# Covering a hydrophobic patch on a Rhizobium DUF6894 protein

This site posed a familiar chemical problem: how to cover a patch of valines, leucines and isoleucines without stranding the charged side chains and loop backbone around it. The target was a DUF6894 domain-containing protein from an unclassified Rhizobium, and the binder was a 94-residue miniprotein. All structures and outcomes here were computed, and none was measured.

Target: MPIYFLHIRHSDSVDEDLEGASFDTLDEATSNAAGALRELVAQNLRAARQIDIYGIEITDPTGAVVASVSVEDAVLRELYQKDR

Starting binder: SNYVAVDADPEYEPLLEGVAELIFLVIGPEHPARVERTADGRVRLVLEVAEIDPEAHRLLERIRDNGIRAMRDGSNAAEEVLRLIGELAAVLRQ

Predicted structure:
Amino acid sequence: MPIYFLHIRHSDSVDEDLEGASFDTLDEATSNAAGALRELVAQNLRAARQIDIYGIEITDPTGAVVASVSVEDAVLRELYQKDR
Amino acid sequence: SNYVAVDADPEYEPLLEGVAELIFLVIGPEHPARVERTADGRVRLVLEVAEIDPEAHRLLERIRDNGIRAMRDGSNAAEEVLRLIGELAAVLRQ
């Protein structure tokens, strides 16, 4: 299974994913990133902290960026599943 | 300009500021959101809209109410805020 790294973007920095995770496809990695973004934002709302999480960049083992997911994508993805 | 708004006690000001940030990230700059203090000492989340829509106002009320629940008991109400912001985005696009 391919390994992908899901790096969290903030306004001034990136939290690098050093461990990575295996997914069958990039689409599966992207869906997982969207769920992780929603959970991170939810945690900040519960704590009344600034929402300084803008997205996730997905890289392969060579460090190449293969996808990017924004908070907008994560929220709206569930509304537009099955869209014709 | 047209807007919808919701009020809360001043202790929820950081929550309403977070909601305004989320509205910007999800809905974008076409519908600016901001937090103001009211004359009676409460806080107000203001969302600019192209047309006044009772559904947009009702969604904003539910967003406020679920945000307060999320802060008080740490339930899945924060995830409901995200879902409601998505519904608000859909309403504003119509």
């Amino acid at each position: 299974m391919p390994i992908y790294f899901l790096h969290i973007r903030h306004s001034d920095s990136v939290d690098e994913d050093l461990e990575g995770a295996s997914f069958d496809t990039l689409d599966e990695a992207t869906s997982n990133a969207a769920g992780a973004l929603r959970e991170l934002v939810a945690q900040n709302l519960r704590a009344a902290r600034q929402i300084d999480i803008y997205g996730i960049e997905i890289t392969d083992p060579t460090g190449a960026v293969v996808a990017s997911v924004s908070v907008e994508d994560a929220v709206l993805r569930e509304l537009y599943q099955k869209d014709r | 300009s047209n807007y919808v708004a919701v009020d809360a006690d001043p202790e929820y000001e950081p929550l309403l500021e977070g909601v305004a940030e989320l509205i910007f990230l999800v809905i974008g700059p076409e519908h600016p959101a901001r937090v103001e203090r009211t004359a009676d000492g409460r806080v107000r989340l203001v969302l600019e809209v192209a047309e006044i829509d009772p559904e947009a106002h009702r969604l904003l009320e539910r967003i406020r109410d679920n945000g307060i629940r999320a802060m008080r008991d740490g339930s899945n109400a924060a995830e409901e805020v995200l879902r409601l912001i998505g519904e608000l985005a859909a309403v504003l696009r119509q």

Each step mutated the working design, meaning the best binder so far, and was compared with it.

## The hydrophobic centre and its surroundings

Step 1 changed leucine 25 and valine 26, on the binder's first helix, to phenylalanine, and loop glycine 74 to alanine. The modelled interaction got much weaker. Leu25 had rested on the target's Tyr54 and Val71, and Val26 on its Val75 and Leu76. No reliable arrangement remained, perhaps because two rings overfilled that space.

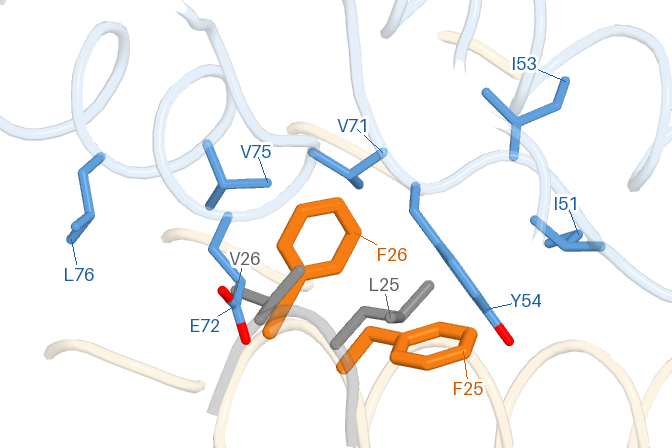
Phenylalanines at 25 and 26 near the target's Tyr54, Val71 and Val75, with old side chains gray, new ones orange and target residues blue. Dashes in these pictures mark polar contacts in a single prediction; the discussion ignores those that don't recur across predictions.

Step 2 took proline 14 to glutamate and leucines 22 and 25 to methionine, all on helix 1, and came out behind in the prediction. Leu22 had nestled against the target's Val41, Leu45 and Ile51. The variant's placement was uncertain; flexible methionines may have fitted less well than branched leucines.

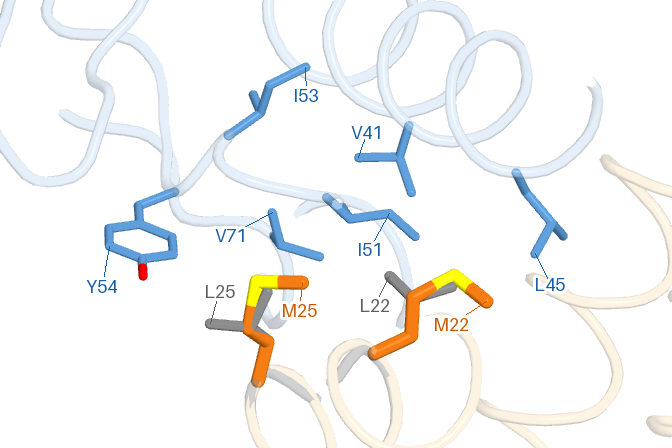
Methionines at 22 and 25 near the target's Val41, Leu45, Ile51 and Tyr54.

Step 3, methionine 71 to phenylalanine on helix 2 and glutamate 79 to leucine on helix 3, was predicted to destabilize the complex severely. Met71 had touched the target's Ala48, while Glu79 sat near its like-charged Glu39. Leucine removed that repulsion but offered the carboxylate no polar partner, one possible reason no dependable complex emerged.

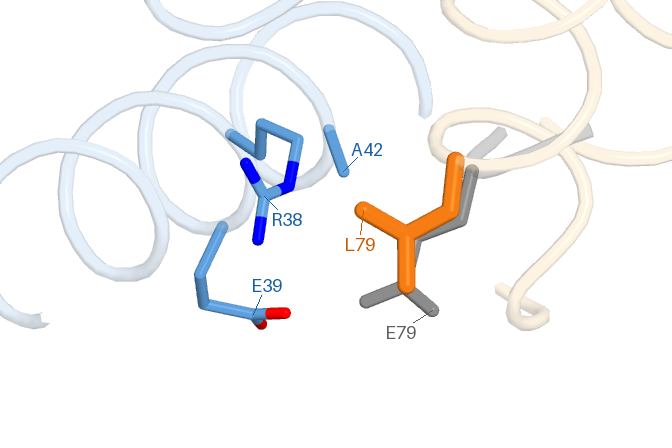
Glutamate 79 to leucine, overlaid on the earlier pose, beside the target's Arg38, Glu39 and Ala42.

In step 4, proline 14 to alanine and methionine 71 to tryptophan left the prediction essentially level. Trp71 reached the target's Ala47 as well as Ala48, so this edge had room for a ring. Elsewhere one hydrophobic contact was gained and another lost. Neither mutation was kept.

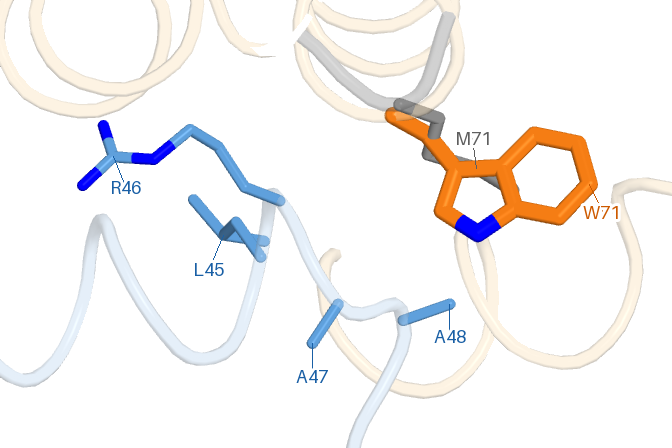
Methionine 71 to tryptophan beside the target's Ala47 and Ala48.

Step 5 paired leucine 25 to phenylalanine with alanine 70 to isoleucine on helix 2. By the model, this binder was far less likely to bind. Ala70 had only grazed the target's Arg46. A second unresolved complex containing Phe25 cast suspicion on the ring, without isolating it.

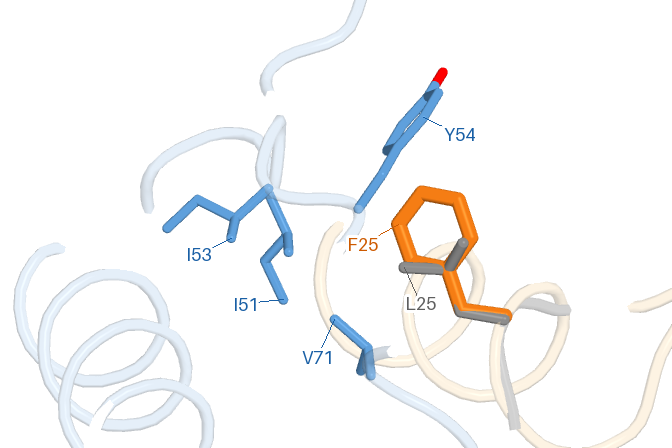
Leucine 25 to phenylalanine among the target's Ile51, Ile53, Tyr54 and Val71.

Step 6, glycine 74 to glutamate and leucine 82 to aspartate, came out far behind in the prediction. Leu82, on helix 3, had lain against the target's Arg38 and Val41. Burying a carboxylate is costly, even near an arginine, which could explain why the binder found no clear seat.

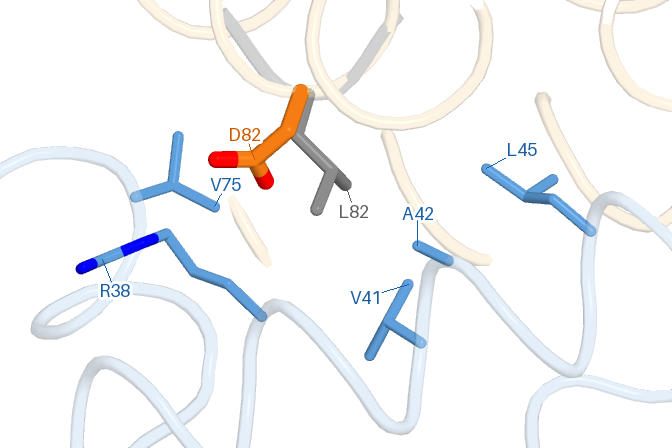
Leucine 82 to aspartate, overlaid on the earlier pose, near the target's Arg38 and Val41.

## Opposite the target's Ile51 and Val75

Step 7 changed glycine 18 to leucine and glutamate 21 to isoleucine on helix 1, and alanine 78 to serine on helix 3. The modelled interaction weakened sharply. Glu21 had hydrogen-bonded to the target's Ile51 backbone, which an isoleucine side chain cannot do, and Ala78 had met its Ala42 and Leu45. With no trustworthy structure, these effects could not be separated from the added bulk at 18.

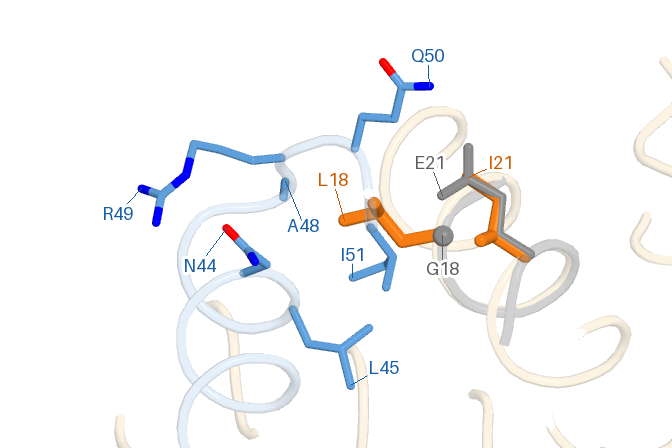
Leucine at 18 and isoleucine at 21, overlaid on the earlier pose, near the target's Leu45, Gln50 and Ile51.

With valine 26 to tyrosine and loop serine 75 to glutamate, step 8 was predicted to destabilize the complex greatly. Ser75 had merely brushed the target's Arg46. As in step 1, an aromatic at 26 accompanied an uncertain placement, suggesting limited room against the target's Val75 and Leu76.

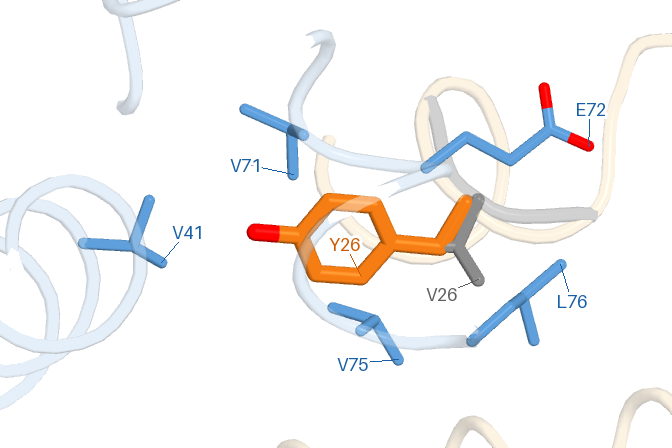
Valine 26 to tyrosine, overlaid on the earlier pose, near the target's Val75 and Leu76.

Step 9 took glutamate 21 to proline and, on helix 3, glycine 86 to isoleucine and arginine 93 to asparagine. Binding became far less likely, by the model, and no convincing complex formed. Proline could have bent helix 1, isoleucine could have crowded the target's Val75 and Leu76, and asparagine could not keep Arg93's salt bridge to its Glu72.

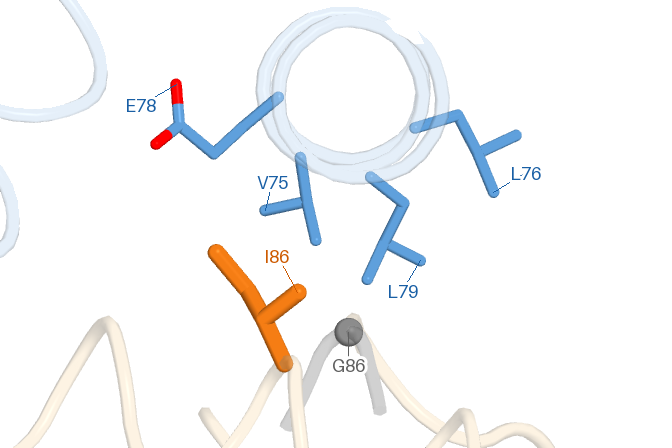
Glycine 86 to isoleucine facing the target's Val75, Leu76 and Leu79.

Step 10 changed glutamate 21 to arginine, glutamate 79 to aspartate and, also on helix 3, valine 81 to isoleucine. The modelled interaction got stronger, and this became the working design. Arg21 kept the bond to the target's Ile51 backbone, leaned on Ile51 and Tyr54, and hydrogen-bonded to Tyr54, although the binder's Leu25 lost that tyrosine. Asp79 still faced a like charge, and Ile81 still covered the target's Leu45. Arg21 was thus a plausible, unproven source of the gain.

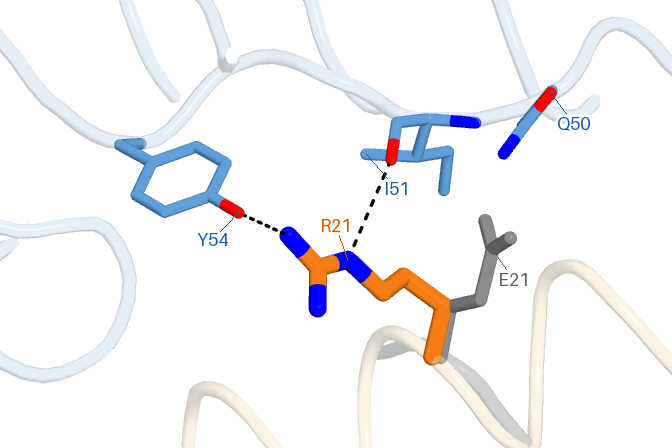
Glutamate 21 to arginine beside the target's Gln50, Ile51 and Tyr54.

Step 11, proline 14 to alanine, arginine 21 to asparagine and aspartate 79 to glutamine, came out ahead in the prediction and was carried forward. Asn21 gave up the target's Tyr54 but held its Ile51 backbone, while Ala14 loosened the contact with its Ala48. Gln79 replaced repulsion from the target's Glu39 with a hydrogen bond, as a neutral amide can, and that probably helped.

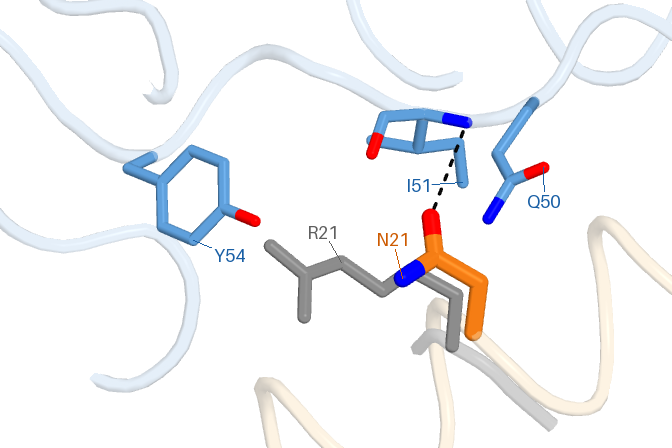
Arginine 21 to asparagine beside the target's Gln50, Ile51 and Tyr54.

In step 12, asparagine 21 to leucine and glycine 86 to methionine made the modelled interaction much weaker. The binder could not be placed reliably. As in step 9, position 21 lost its hydrogen-bonding side chain while position 86 grew large, so either could have been responsible.

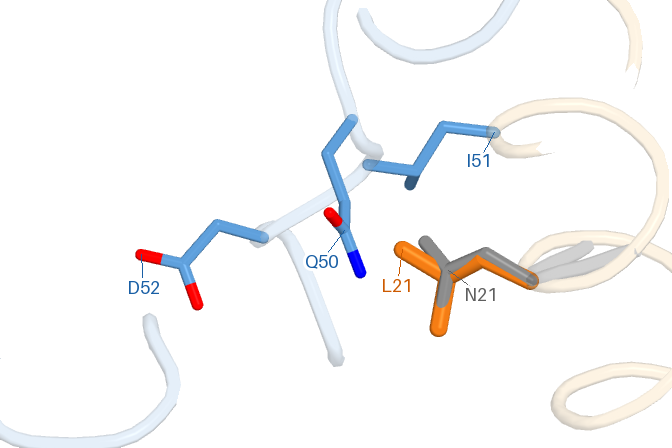
Asparagine 21 to leucine, overlaid on the earlier pose, near the target's Gln50, Ile51 and Asp52.

Step 13 changed glycines 18 and 86 to alanine. The pair was predicted to stabilize the complex and entered the working design. Contacts stayed light: Ala18 additionally skimmed the target's Ala48 and Gln50, and Ala86 its Leu76 in place of Leu79. Alanine favors helices more than glycine does, so the benefit may have lain partly in a steadier binder.

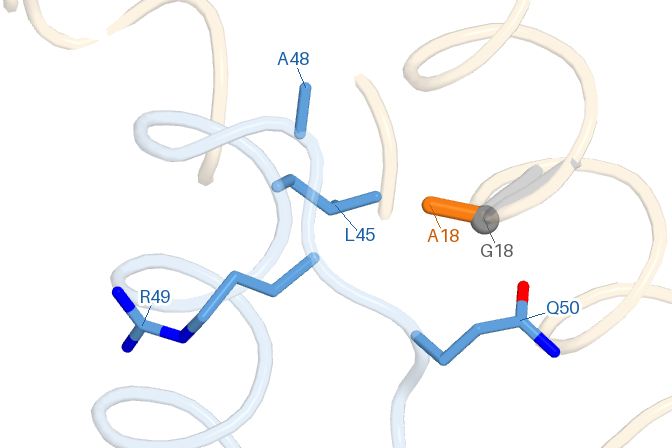
Glycine 18 to alanine near the target's Leu45, Ala48, Arg49 and Gln50.

## The margins of the interface

Step 14 combined loop asparagine 2 to aspartate, phenylalanine 24 to tyrosine on helix 1, and isoleucine 81 to valine. Predicted binding hardly moved, and none was retained. Positions 2 and 24 made no lasting target contact, and valine covered the target's Leu45 as isoleucine had.

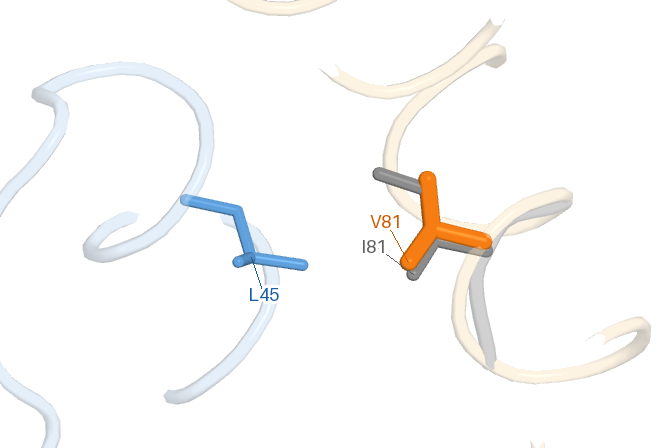
Isoleucine 81 to valine against the target's Leu45.

Step 15, glutamate 17 to leucine on helix 1, alanine 18 to threonine and arginine 93 to tyrosine, finished about even in the prediction and was set aside. Thr18 pressed into the target's loop and hydrogen-bonded to the backbone of Ala48 and Arg49. That may have offset losing the salt bridge to its Glu72.

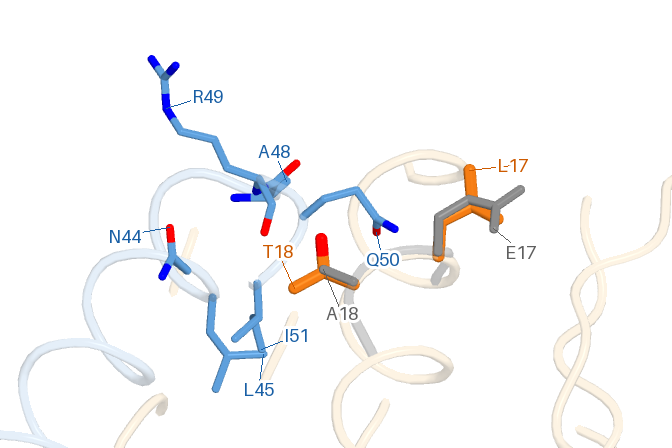
Threonine at 18 and leucine at 17 near the target's Ala48, Arg49 and Gln50.

In step 16, glutamate 17 to glycine, alanine 86 to glycine and arginine 93 to phenylalanine left the binder about as likely to bind, by the model, and the working design stood. The salt bridge vanished again, this time with no new bonds, so it appeared dispensable. The result also hinted that Ala18 had mattered more than Ala86.

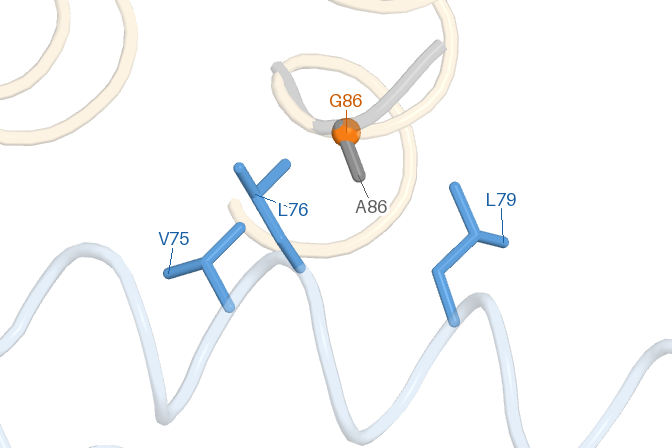
Alanine 86 to glycine opposite the target's Val75, Leu76 and Leu79.

Step 17 took alanine 18 to valine and alanine 78 to glutamine, and fell far behind in the prediction. Val18 filled in against the target's loop without threonine's hydrogen bonds, and Gln78 bonded to its Arg46. Meanwhile the binder's Met71 lost the target's Ala48, and Gln79 its Glu39. The larger side chains may have shifted the binder, but the contacts did not fully explain so large a loss.

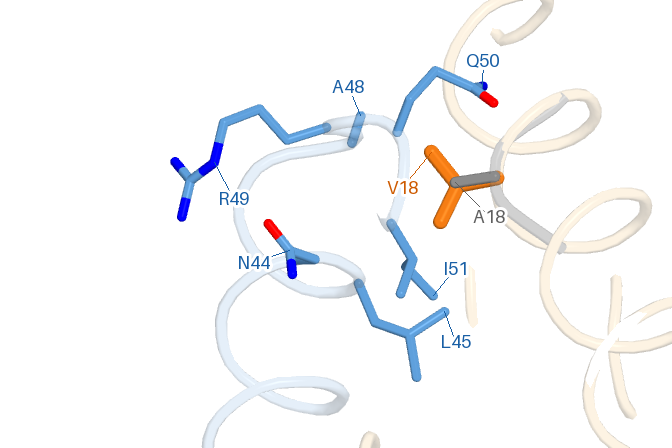
Alanine 18 to valine near the target's Leu45, Ala48, Arg49 and Ile51.

Step 18, leucine 15 to isoleucine on helix 1 and asparagine 76 to aspartate on helix 3, left the modelled interaction about as strong and was not adopted. Ile15 sat more firmly on the target's Leu45 and Ala48, to no evident benefit, and position 76 stayed out of contact.

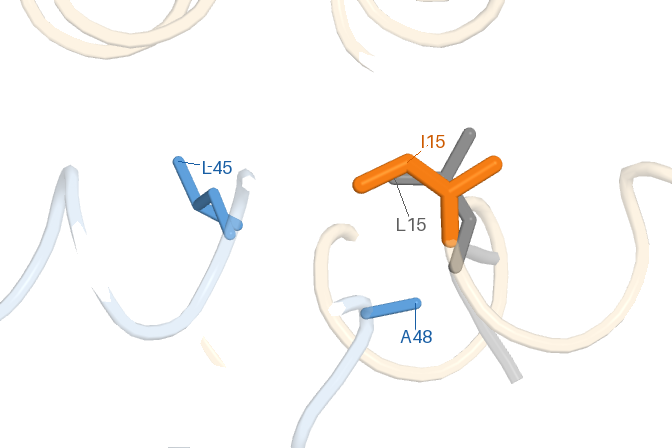
Leucine 15 to isoleucine beside the target's Leu45 and Ala48.

## The whole interface

The best binder came from step 13 and carried Ala14, Ala18, Asn21, Gln79, Ile81 and Ala86. It came out far ahead of the start in the prediction, with a confidently modelled interface.

Final binder: SNYVAVDADPEYEALLEAVANLIFLVIGPEHPARVERTADGRVRLVLEVAEIDPEAHRLLERIRDNGIRAMRDGSNAAQEILRLIAELAAVLRQ

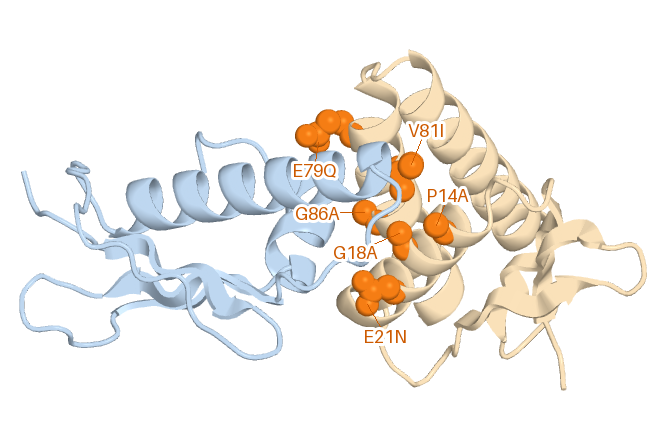
The final complex, with the target pale blue, the binder pale orange and side chains that differ from the start as orange spheres.

The predictions favored an aliphatic core on the binder: Leu22, Leu25, Val26 and Leu82 over the target's hydrophobic patch, with valine or isoleucine at 81 on its Leu45. Around that core, they favored a polar residue at 21 to bond with the target's Ile51 backbone, and a neutral amide at 79 facing its Glu39. Small side chains suited binder positions 18 (alanine or threonine), 78 (alanine) and 86 (alanine or glycine), while 71 and 93 tolerated more variety.

The predictions argued against aromatics at 25 or 26, a charge at 82, a nonpolar residue at 21, and bulk at 18, 78 or 86. Because every step combined mutations, each of these preferences remained an inference.